A tryptophan on a β-strand marks this site on Immunity protein 53 of a polymorphic toxin system. Around it lie a tyrosine and several aliphatic side chains, bordered by a long loop rich in arginine, valine and proline. The binder is a helical miniprotein of 66 residues.

Target sequence: MTVWNLLDLDRALRQSWAADTCSPDNQDDWRPENPALGQCDITALLINDLLGGELMVGEVYLDGAQHGYHWWNRLPSGVELDLTREQFLRGETLSAIRRVVRPPGLRRRVEEYLLLRERVAARLGPLPEPAA

Starting binder: SDEEALLKALKDAADKSGKPIDDNFSDVLEFIFEVAKRQGIDFGALSDEEQERITEAGFEYVRRRR

This is the structural model for those sequences.
């Protein structure tokens, strides 16, 4: 039984993001003032595990050059939820946005995902298992 | 079909890749997205079942290259 809402989840995530959950490519740039940096993929996976729906992905551009991808969620209701968009401080834009069904298996970032999930569970109580 | 074309292109690209691709979710999907872009295929417009098949194949092709 869960007793938390989306605001509770947002707070728990913000309090759980740290350098050790940040993407290896971004860890040197991670700062507490931008806790969402490098967190979008594992955050989207966790939200998908908790709330279902689809993954959303877009191409990130800065000054005409692609700087990777951004991941977020479309909930089963159709509402989009993107708690890590704030990581983009330099005027980055997104393009080529598409939906993606949750892929099988997670090989890399497993430790970061599990650490994030553990911290969120410590704040919110036991989390439901993902749907089949 | 777009699925058949993308599957063929993914296999060809994975066979010719000189750089290892990790078999994690984002690296494999980003590889798929780049191949789809070169083919002019909108991955997001594919059905759920088509996406699942292509994604499974992408993981398999990447693993075989290792």
């Amino acid at each position: 039984m869960t007793v938390w809402n989306l605001l509770d989840l947002d707070r728990a995530l913000r309090q759980s993001w740290a350098a050790d959950t940040c993407s290896p490519d971004n860890q040197d740039d991670w700062r507490p003032e931008n806790p969402a940096l490098g967190q979008c993929d594992i955050t989207a996976l966790l939200i998908n595990d908790l709330l279902g729906g689809e993954l959303m992905v877009g191409e990130v551009y800065l000054d005409g050059a692609q700087h990777g991808y951004h991941w977020w969620n479309r909930l089963p209701s159709g509402v989009e939820l993107d708690l890590t968009r704030e990581q983009f401080l330099r005027g980055e834009t997104l393009s080529a946005i598409r939906r993606v069904v949750r892929p099988p298996g997670l090989r890399r970032r497993v430790e970061e995902y599990l650490l994030l999930r553990e911290r969120v569970a410590a704040r919110l109580g036991p989390l439901p298992e993902p749907a089949a | 079909s777009d699925e058949e074309a993308l599957l063929k292109a993914l296999k060809d690209a994975a066979d010719k890749s000189g750089k290892p691709i990790d078999d994690n979710f984002s690296d494999v999907l980003e590889f798929i997205f780049e191949v789809a872009k070169r083919q002019g295929i909108d991955f997001g417009a594919l059905s759920d079942e088509e996406q699942e098949r292509i994604t499974e194949a992408g993981f398999e092709y990447v693993r075989r290259r290792r």

All structures and binding outcomes here come from computational prediction, and none is measured. At the start, the binder's second helix lies against the target's Trp71 and Tyr69, while its third helix follows the target loop from Arg99 to Pro103. Each variant makes one edit to the baseline, the best design so far, and is compared with it.

The first edit is Q51F, in the binder's third helix, where Gln51 hydrogen-bonds to the backbone of the target's Arg99 and Val101. With Q51F in place, the binder is predicted to underperform the baseline. No reliable pose emerges, and the edit is dropped. A glutamine amide can both donate and accept hydrogen bonds, which suits exposed backbone, and a phenyl ring probably leaves those groups without a partner.

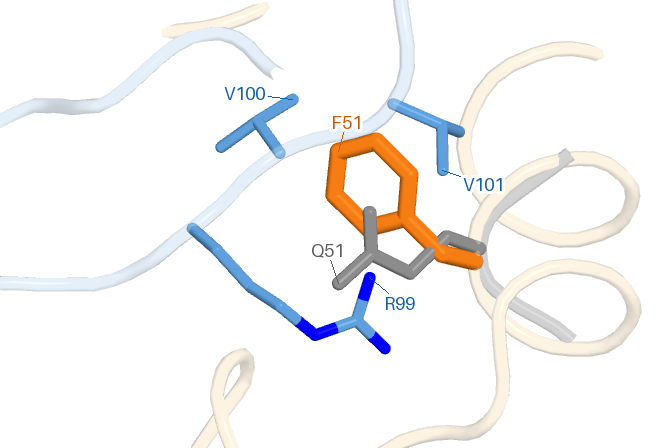
Q51F laid onto the earlier pose near target Arg99, Val100 and Val101, with the old side chain gray, the new one orange and target residues blue. The close-ups each come from a single predicted structure, whose polar contacts are dashed; the text follows the consensus of the predictions, so the two can differ.

E30L changes the binder's Glu30, a second-helix residue that rests against the target's Tyr69. Upon this edit, the complex is predicted to form less readily, so glutamate stays. The placement of the binder becomes uncertain. Leucine might seem a natural neighbour for an aromatic ring, but the result suggests that the carboxylate matters as well as the carbons beneath it.

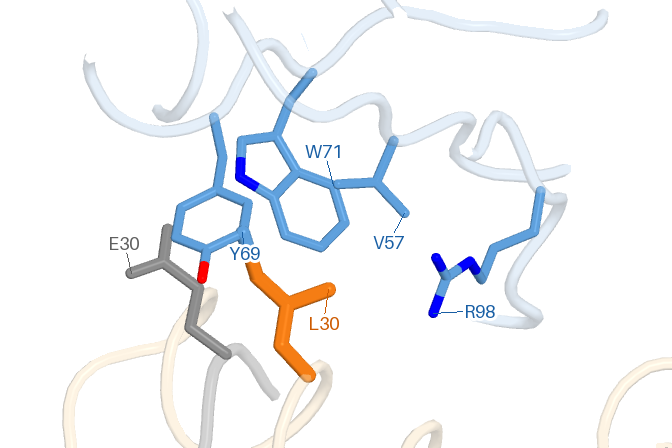
E30L with target Val57, Tyr69, Trp71 and Arg98.

D48V replaces Asp48 of the third helix, which forms a salt bridge with the target's Arg99, touches Val101 and sits near the like-charged Glu54. Carrying D48V, the binder is greatly impaired in predicted binding and is set aside. It has no dependable pose. Any relief from repulsion by Glu54 appears to count for less than the lost pairing with arginine.

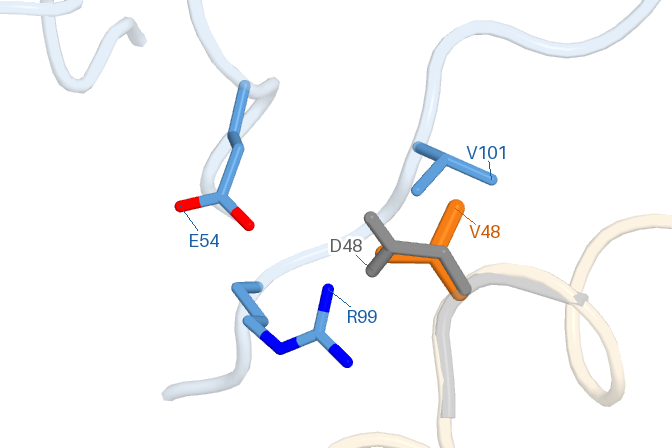
D48V laid onto the earlier pose beside target Glu54, Arg99 and Val101.

L29V shortens the binder's Leu29, which lies in the second helix against the target's Trp71 and Val100. With L29V in place, the binder is predicted to outperform the baseline by a wide margin, and this variant becomes the new baseline. Val29 keeps Trp71 and gives up Val100, while the binder's Phe25 now reaches Val100 and Val101. The binder's Asn24 moves from Arg108 to Val110, its Phe33 leaves Trp71, and its Arg63 no longer sits near the like-charged Arg107. The smaller side chain may let the whole helix settle more comfortably.

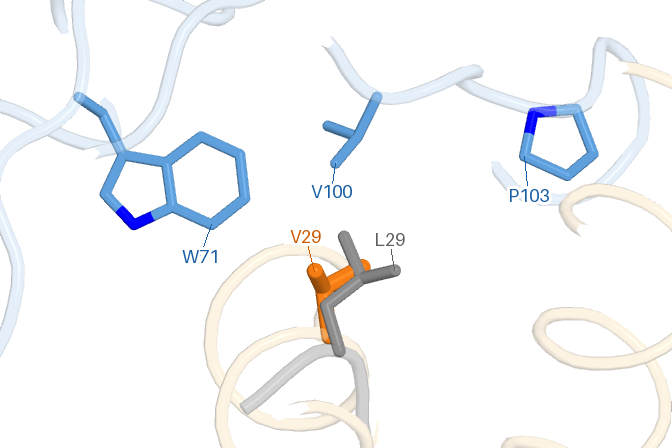
L29V with target Trp71, Val100 and Pro103.

V29P edits the same position, where valine now touches the target's Trp71. Upon V29P, the modelled complex forms less readily, and valine is retained. Proline still meets Trp71, but the binder's Phe25 trades Val100 and Val101 for Asp41, Asn24 returns to Arg108, and Asp23 picks up Arg107. Proline lacks a backbone amide hydrogen and may distort the helix enough to undo the previous arrangement.

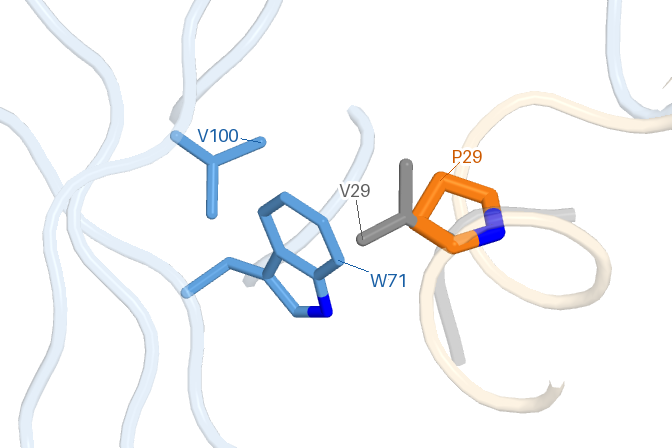
V29P with target Trp71 and Val100.

E56M alters Glu56 in the third helix, which in the baseline leans on the target's Pro103 and Leu106. Carrying E56M, the binder is essentially unchanged in predicted binding, and the baseline stands. Methionine touches the same residues. Either long, flexible side chain seems able to cover this patch, with or without a charge.

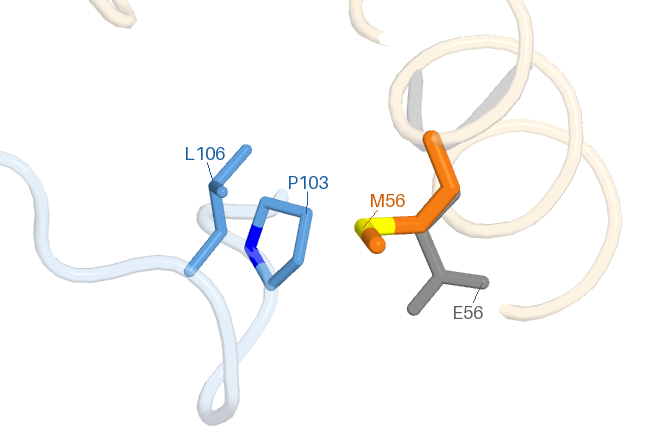
E56M with target Pro103 and Leu106.

N24A trims Asn24, which sits in the loop just before the second helix and contacts the target's Val110. With N24A in place, the binder is expected to fall far below the baseline, so asparagine remains. The prediction settles on no clear pose. The Val110 contact alone hardly explains so large a change. Asparagine often caps the start of a helix, and it may be positioning the neighbouring Phe25 in this way.

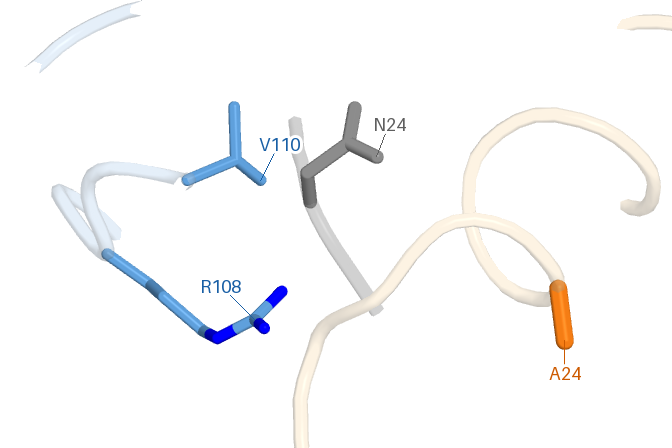
N24A laid onto the earlier pose near target Arg108 and Val110.

F33L replaces the second helix's Phe33, whose ring contacts the target's Val57, Tyr69, Arg98 and Val100. Upon F33L, the complex is predicted to form more readily, and the baseline now carries both L29V and F33L. Leucine keeps Val57, Tyr69 and Arg98. The binder's Phe43 takes over at Val100, and its Lys37 gains a hydrogen bond to Tyr61. Binder Asp27 moves away from the like-charged Asp41, though Phe25 loses Val101 and Asp42 loses a salt bridge to Arg98. As at position 29, a smaller hydrophobic residue seems to give its neighbours room to fit.

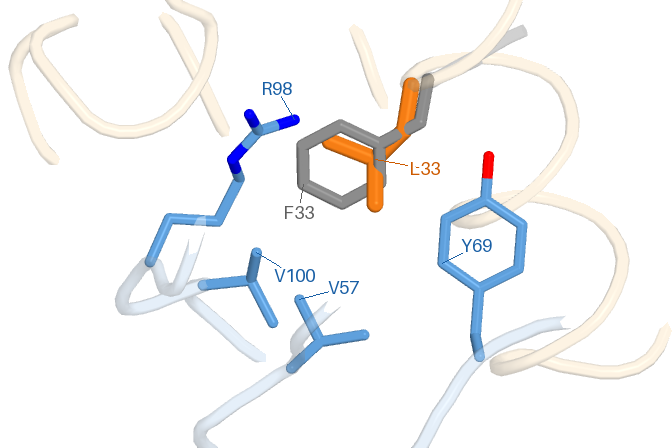
F33L with target Val57, Tyr69, Arg98 and Val100.

K8A lies in the first helix, where Lys8 makes no lasting contact with the target. Carrying K8A, the binder is about level with the baseline in predicted binding, and the edit is not kept. Alanine also stays clear of the target, which probably explains the indifference. Elsewhere, the binder's Gly44 gains a backbone hydrogen bond to Arg99, and Lys37 loses its bond to Tyr61.

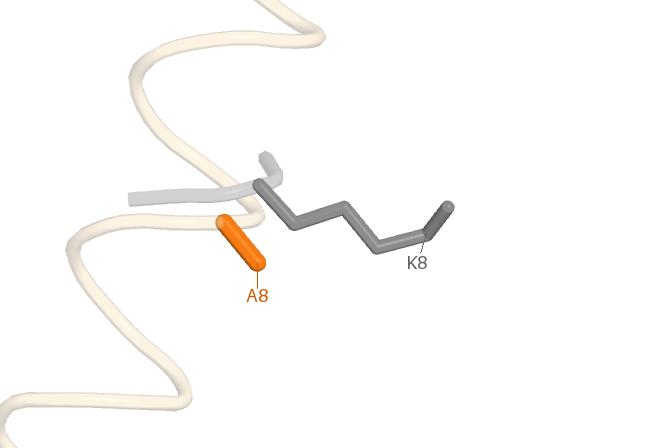
K8A, with no target residue close enough to be drawn.

D48W returns to the binder's Asp48, which pairs with the target's Arg99 and touches Val101. With D48W in place, the binder is predicted to underperform the baseline badly, and aspartate stays. Tryptophan spreads over Glu54, Arg99 and Val101, but the salt bridge is gone. The binder's Ser26 also loses Asp41, and Lys37 loses Tyr61. Added surface apparently cannot replace the charge pair.

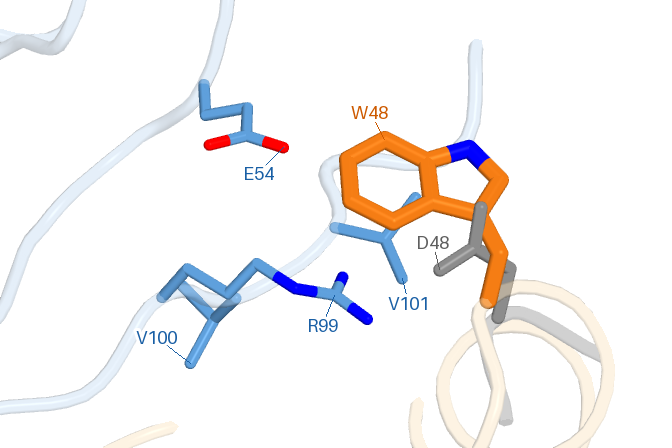
D48W with target Glu54, Arg99, Val100 and Val101.

E52Q turns the acid of Glu52, a third-helix residue resting on the target's Pro103, into an amide. Upon E52Q, the modelled complex forms far less readily, and the variant is discarded. Its pose cannot be established with confidence. The side chains are nearly the same shape, so the proline contact does not explain this. A negative charge may be useful near such an arginine-rich loop even without a direct salt bridge.

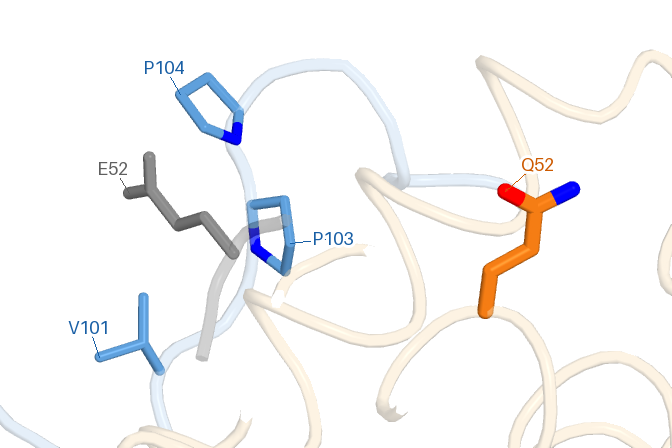
E52Q laid onto the earlier pose near target Val101, Pro103 and Pro104.

T55V swaps a hydroxyl for a methyl group at Thr55, which also meets the target's Pro103 from the third helix. Carrying T55V, the binder is severely impaired in predicted binding, so threonine is kept. Valine holds on to Pro103 and even adds Leu106. The contacts leave this loss unexplained, a reminder that more hydrophobic contact need not make a better design.

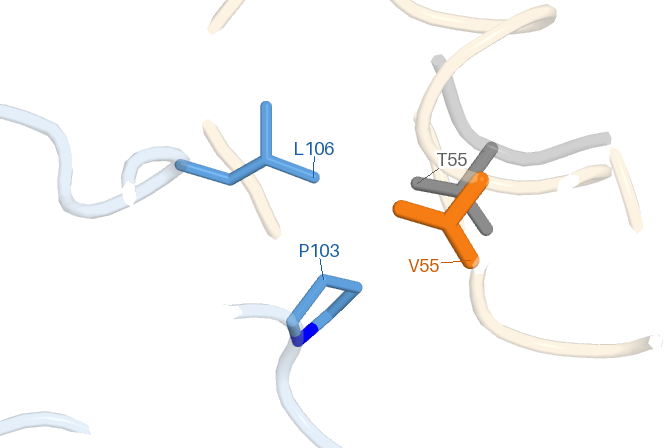
T55V with target Pro103 and Leu106.

K37E reverses the charge of Lys37 in the second helix, which forms a salt bridge with the target's Glu59 and a hydrogen bond with Tyr61. With K37E in place, the binder is predicted to roughly match the baseline, which stays as it is. Glu37 now sits near the like-charged Glu59, the binder's Glu34 loses its hydrogen bond to Tyr69, and Gly44 gains a backbone bond to Arg99. These polar contacts may be exposed to water and so contribute little.

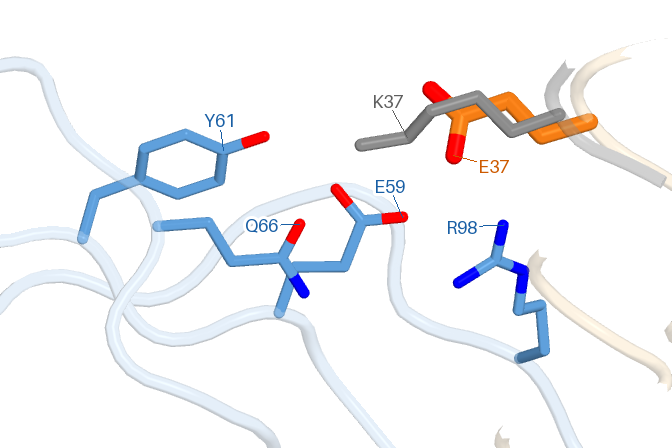
K37E with target Glu59, Tyr61, Gln66 and Arg98.

L33I moves the branch point of the binder's Leu33, which contacts the target's Val57, Tyr69 and Arg98. Upon L33I, the complex is expected to form about as readily, and leucine remains. Isoleucine keeps Tyr69 and Arg98 but misses Val57. The binder's Asp42 regains its salt bridge to Arg98, while Lys37 rests against Glu59 and lets go of Tyr61. A medium aliphatic side chain seems to suffice in either shape.

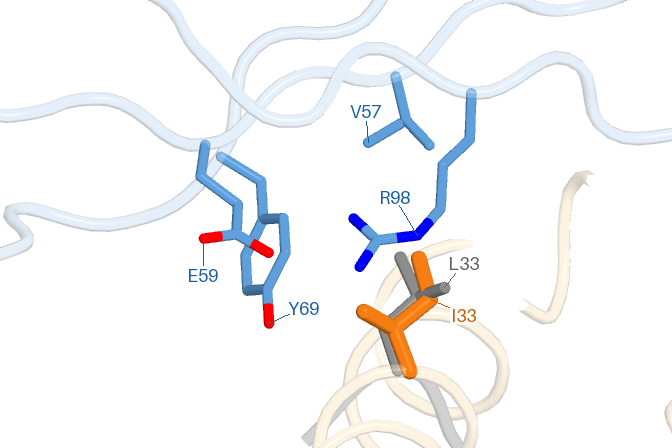
L33I with target Val57, Glu59, Tyr69 and Arg98.

E30I revisits the binder's Glu30, which in the current baseline both lies against the target's Tyr69 and hydrogen-bonds to Trp71. Carrying E30I, the binder is greatly impaired in predicted binding, and the edit is dropped. As with leucine here, no trustworthy pose results. Neither hydrocarbon can accept a hydrogen bond from the indole NH of tryptophan, a plausible cause of both losses.

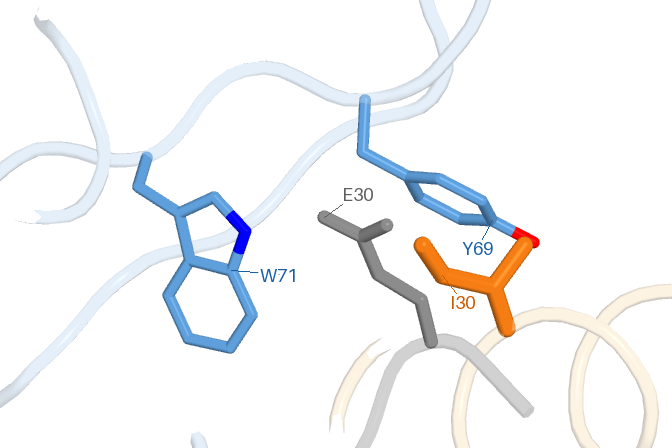
E30I laid onto the earlier pose beside target Tyr69 and Trp71.

Q51R lengthens the binder's Gln51, which bonds to the backbone of the target's Arg99 and Val101 and also lies against Val101. With Q51R in place, the binder is predicted to trail the baseline by a long way, so glutamine stays. The binding position is left unresolved. Arginine donates hydrogen bonds but cannot accept them, and it brings positive charge to a positive loop. Together with Q51F, this points to a need for the compact amide.

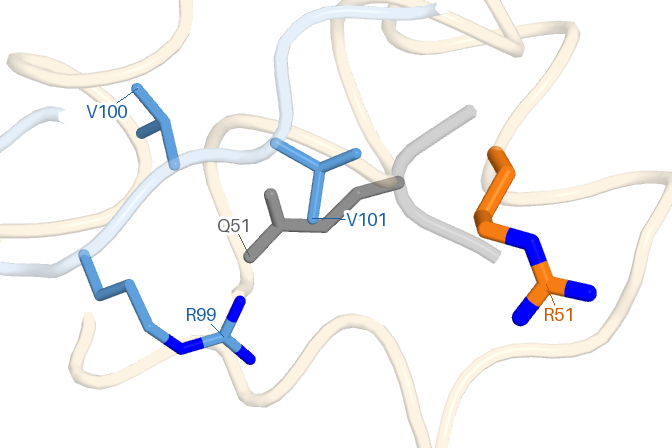
Q51R laid onto the earlier pose near target Arg99, Val100 and Val101.

D48N keeps the shape of the binder's Asp48, the partner of target Arg99 and Val101, while removing its charge. Upon D48N, the modelled complex forms much less readily, and the variant is set aside. The binder shifts to a different pose, in which Asn48 has no stable contact with the target. Since valine, tryptophan and now asparagine all fare poorly, the negative charge is the likely requirement.

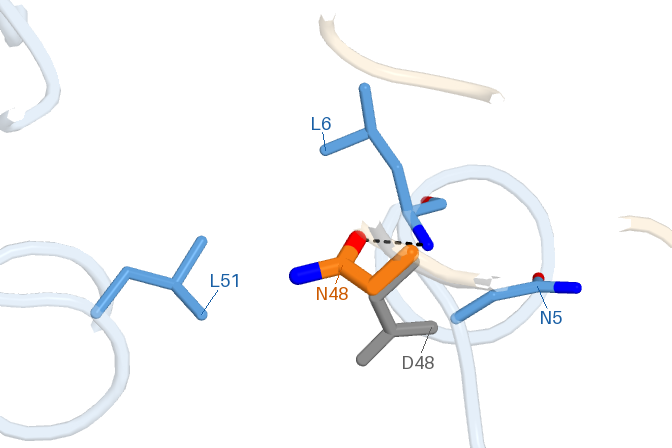
D48N, with the old binder laid onto the new pose and target Asn5, Leu6 and Leu51 drawn.

F43M changes Phe43, in the loop between the binder's second and third helices, where it covers the target's Val100. Carrying F43M, the binder is heavily impaired in predicted binding, and phenylalanine is retained. Methionine only grazes Arg98. The binder's Gln51 loses its backbone bonds to Arg99 and Val101, and Lys37 loses Tyr61. The rigid ring probably helps hold the target loop where Gln51 can reach it.

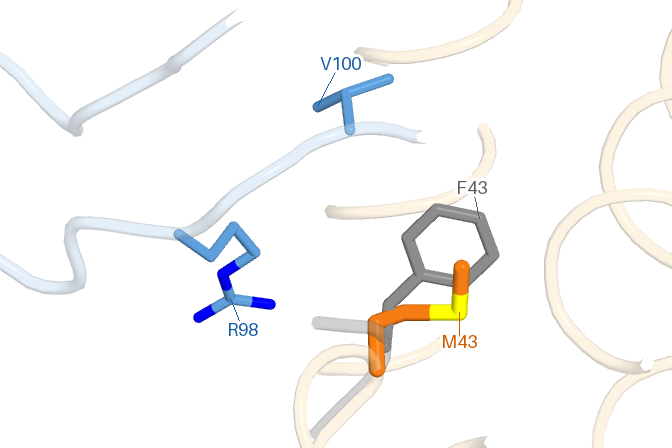
F43M with target Arg98 and Val100.

E30R puts a positive charge in place of the binder's Glu30, the residue contacting the target's Tyr69 and Trp71. With E30R in place, the binder is predicted to underperform the baseline by a large margin, and glutamate is kept. Arginine stays against Tyr69 and forms a salt bridge with Asp41, but the hydrogen bond to Trp71 disappears. All the replacements tried here lack a side-chain acceptor, and the new salt bridge apparently does not compensate.

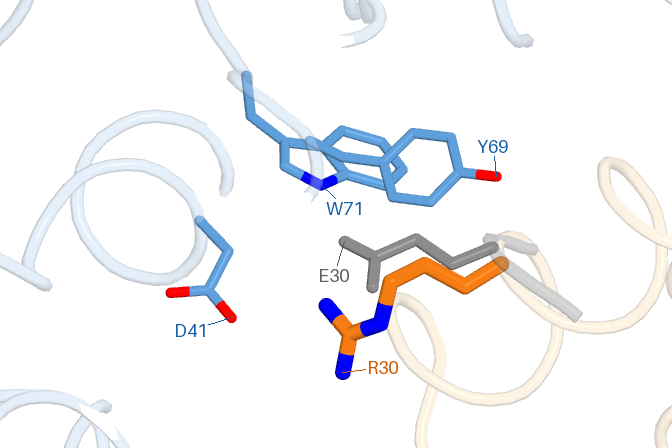
E30R with target Asp41, Tyr69 and Trp71.

The best design overall is the starting binder with L29V and F33L. It is predicted to bind far better than the start, and its interface is modelled with confidence.

Final binder: SDEEALLKALKDAADKSGKPIDDNFSDVVEFILEVAKRQGIDFGALSDEEQERITEAGFEYVRRRR

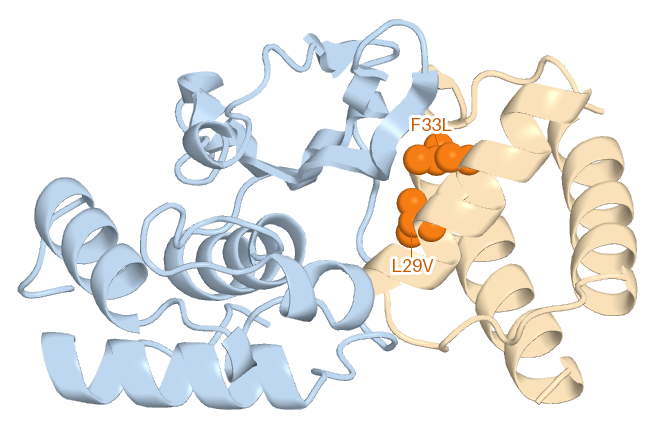
The whole final complex, with the target pale blue, the binder pale orange and the side chains that differ from the start shown as orange spheres.

On the target's strands, the predictions favor modest hydrophobic side chains: valine at binder position 29 against Trp71, and leucine or isoleucine at 33 against Tyr69 and Arg98. They also favor Glu30, which can hydrogen-bond to Trp71, and Asn24 beside Val110. The binder's Phe25 contacts Leu45, Leu55, Trp71 and Arg102 in the final model, but no variant tests it.

Along the target's arginine-rich loop, the predictions favor an aspartate at binder position 48 for Arg99, a glutamine at 51 for the exposed backbone, and a phenylalanine at 43 over Val100. Beside Pro103 they prefer Glu52 and Thr55 even to close look-alikes. Binder positions 8, 37 and 56 each tolerate the edit tried.

The predictions argue against extra bulk at 29 and 33, proline at 29, neutralizing the acids at 48 and 52, and placing hydrophobic residues or arginine at 30 and 51. In these models, the target favors a binder that fits its aromatic patch without crowding and keeps specific polar partners for the tryptophan and the loop.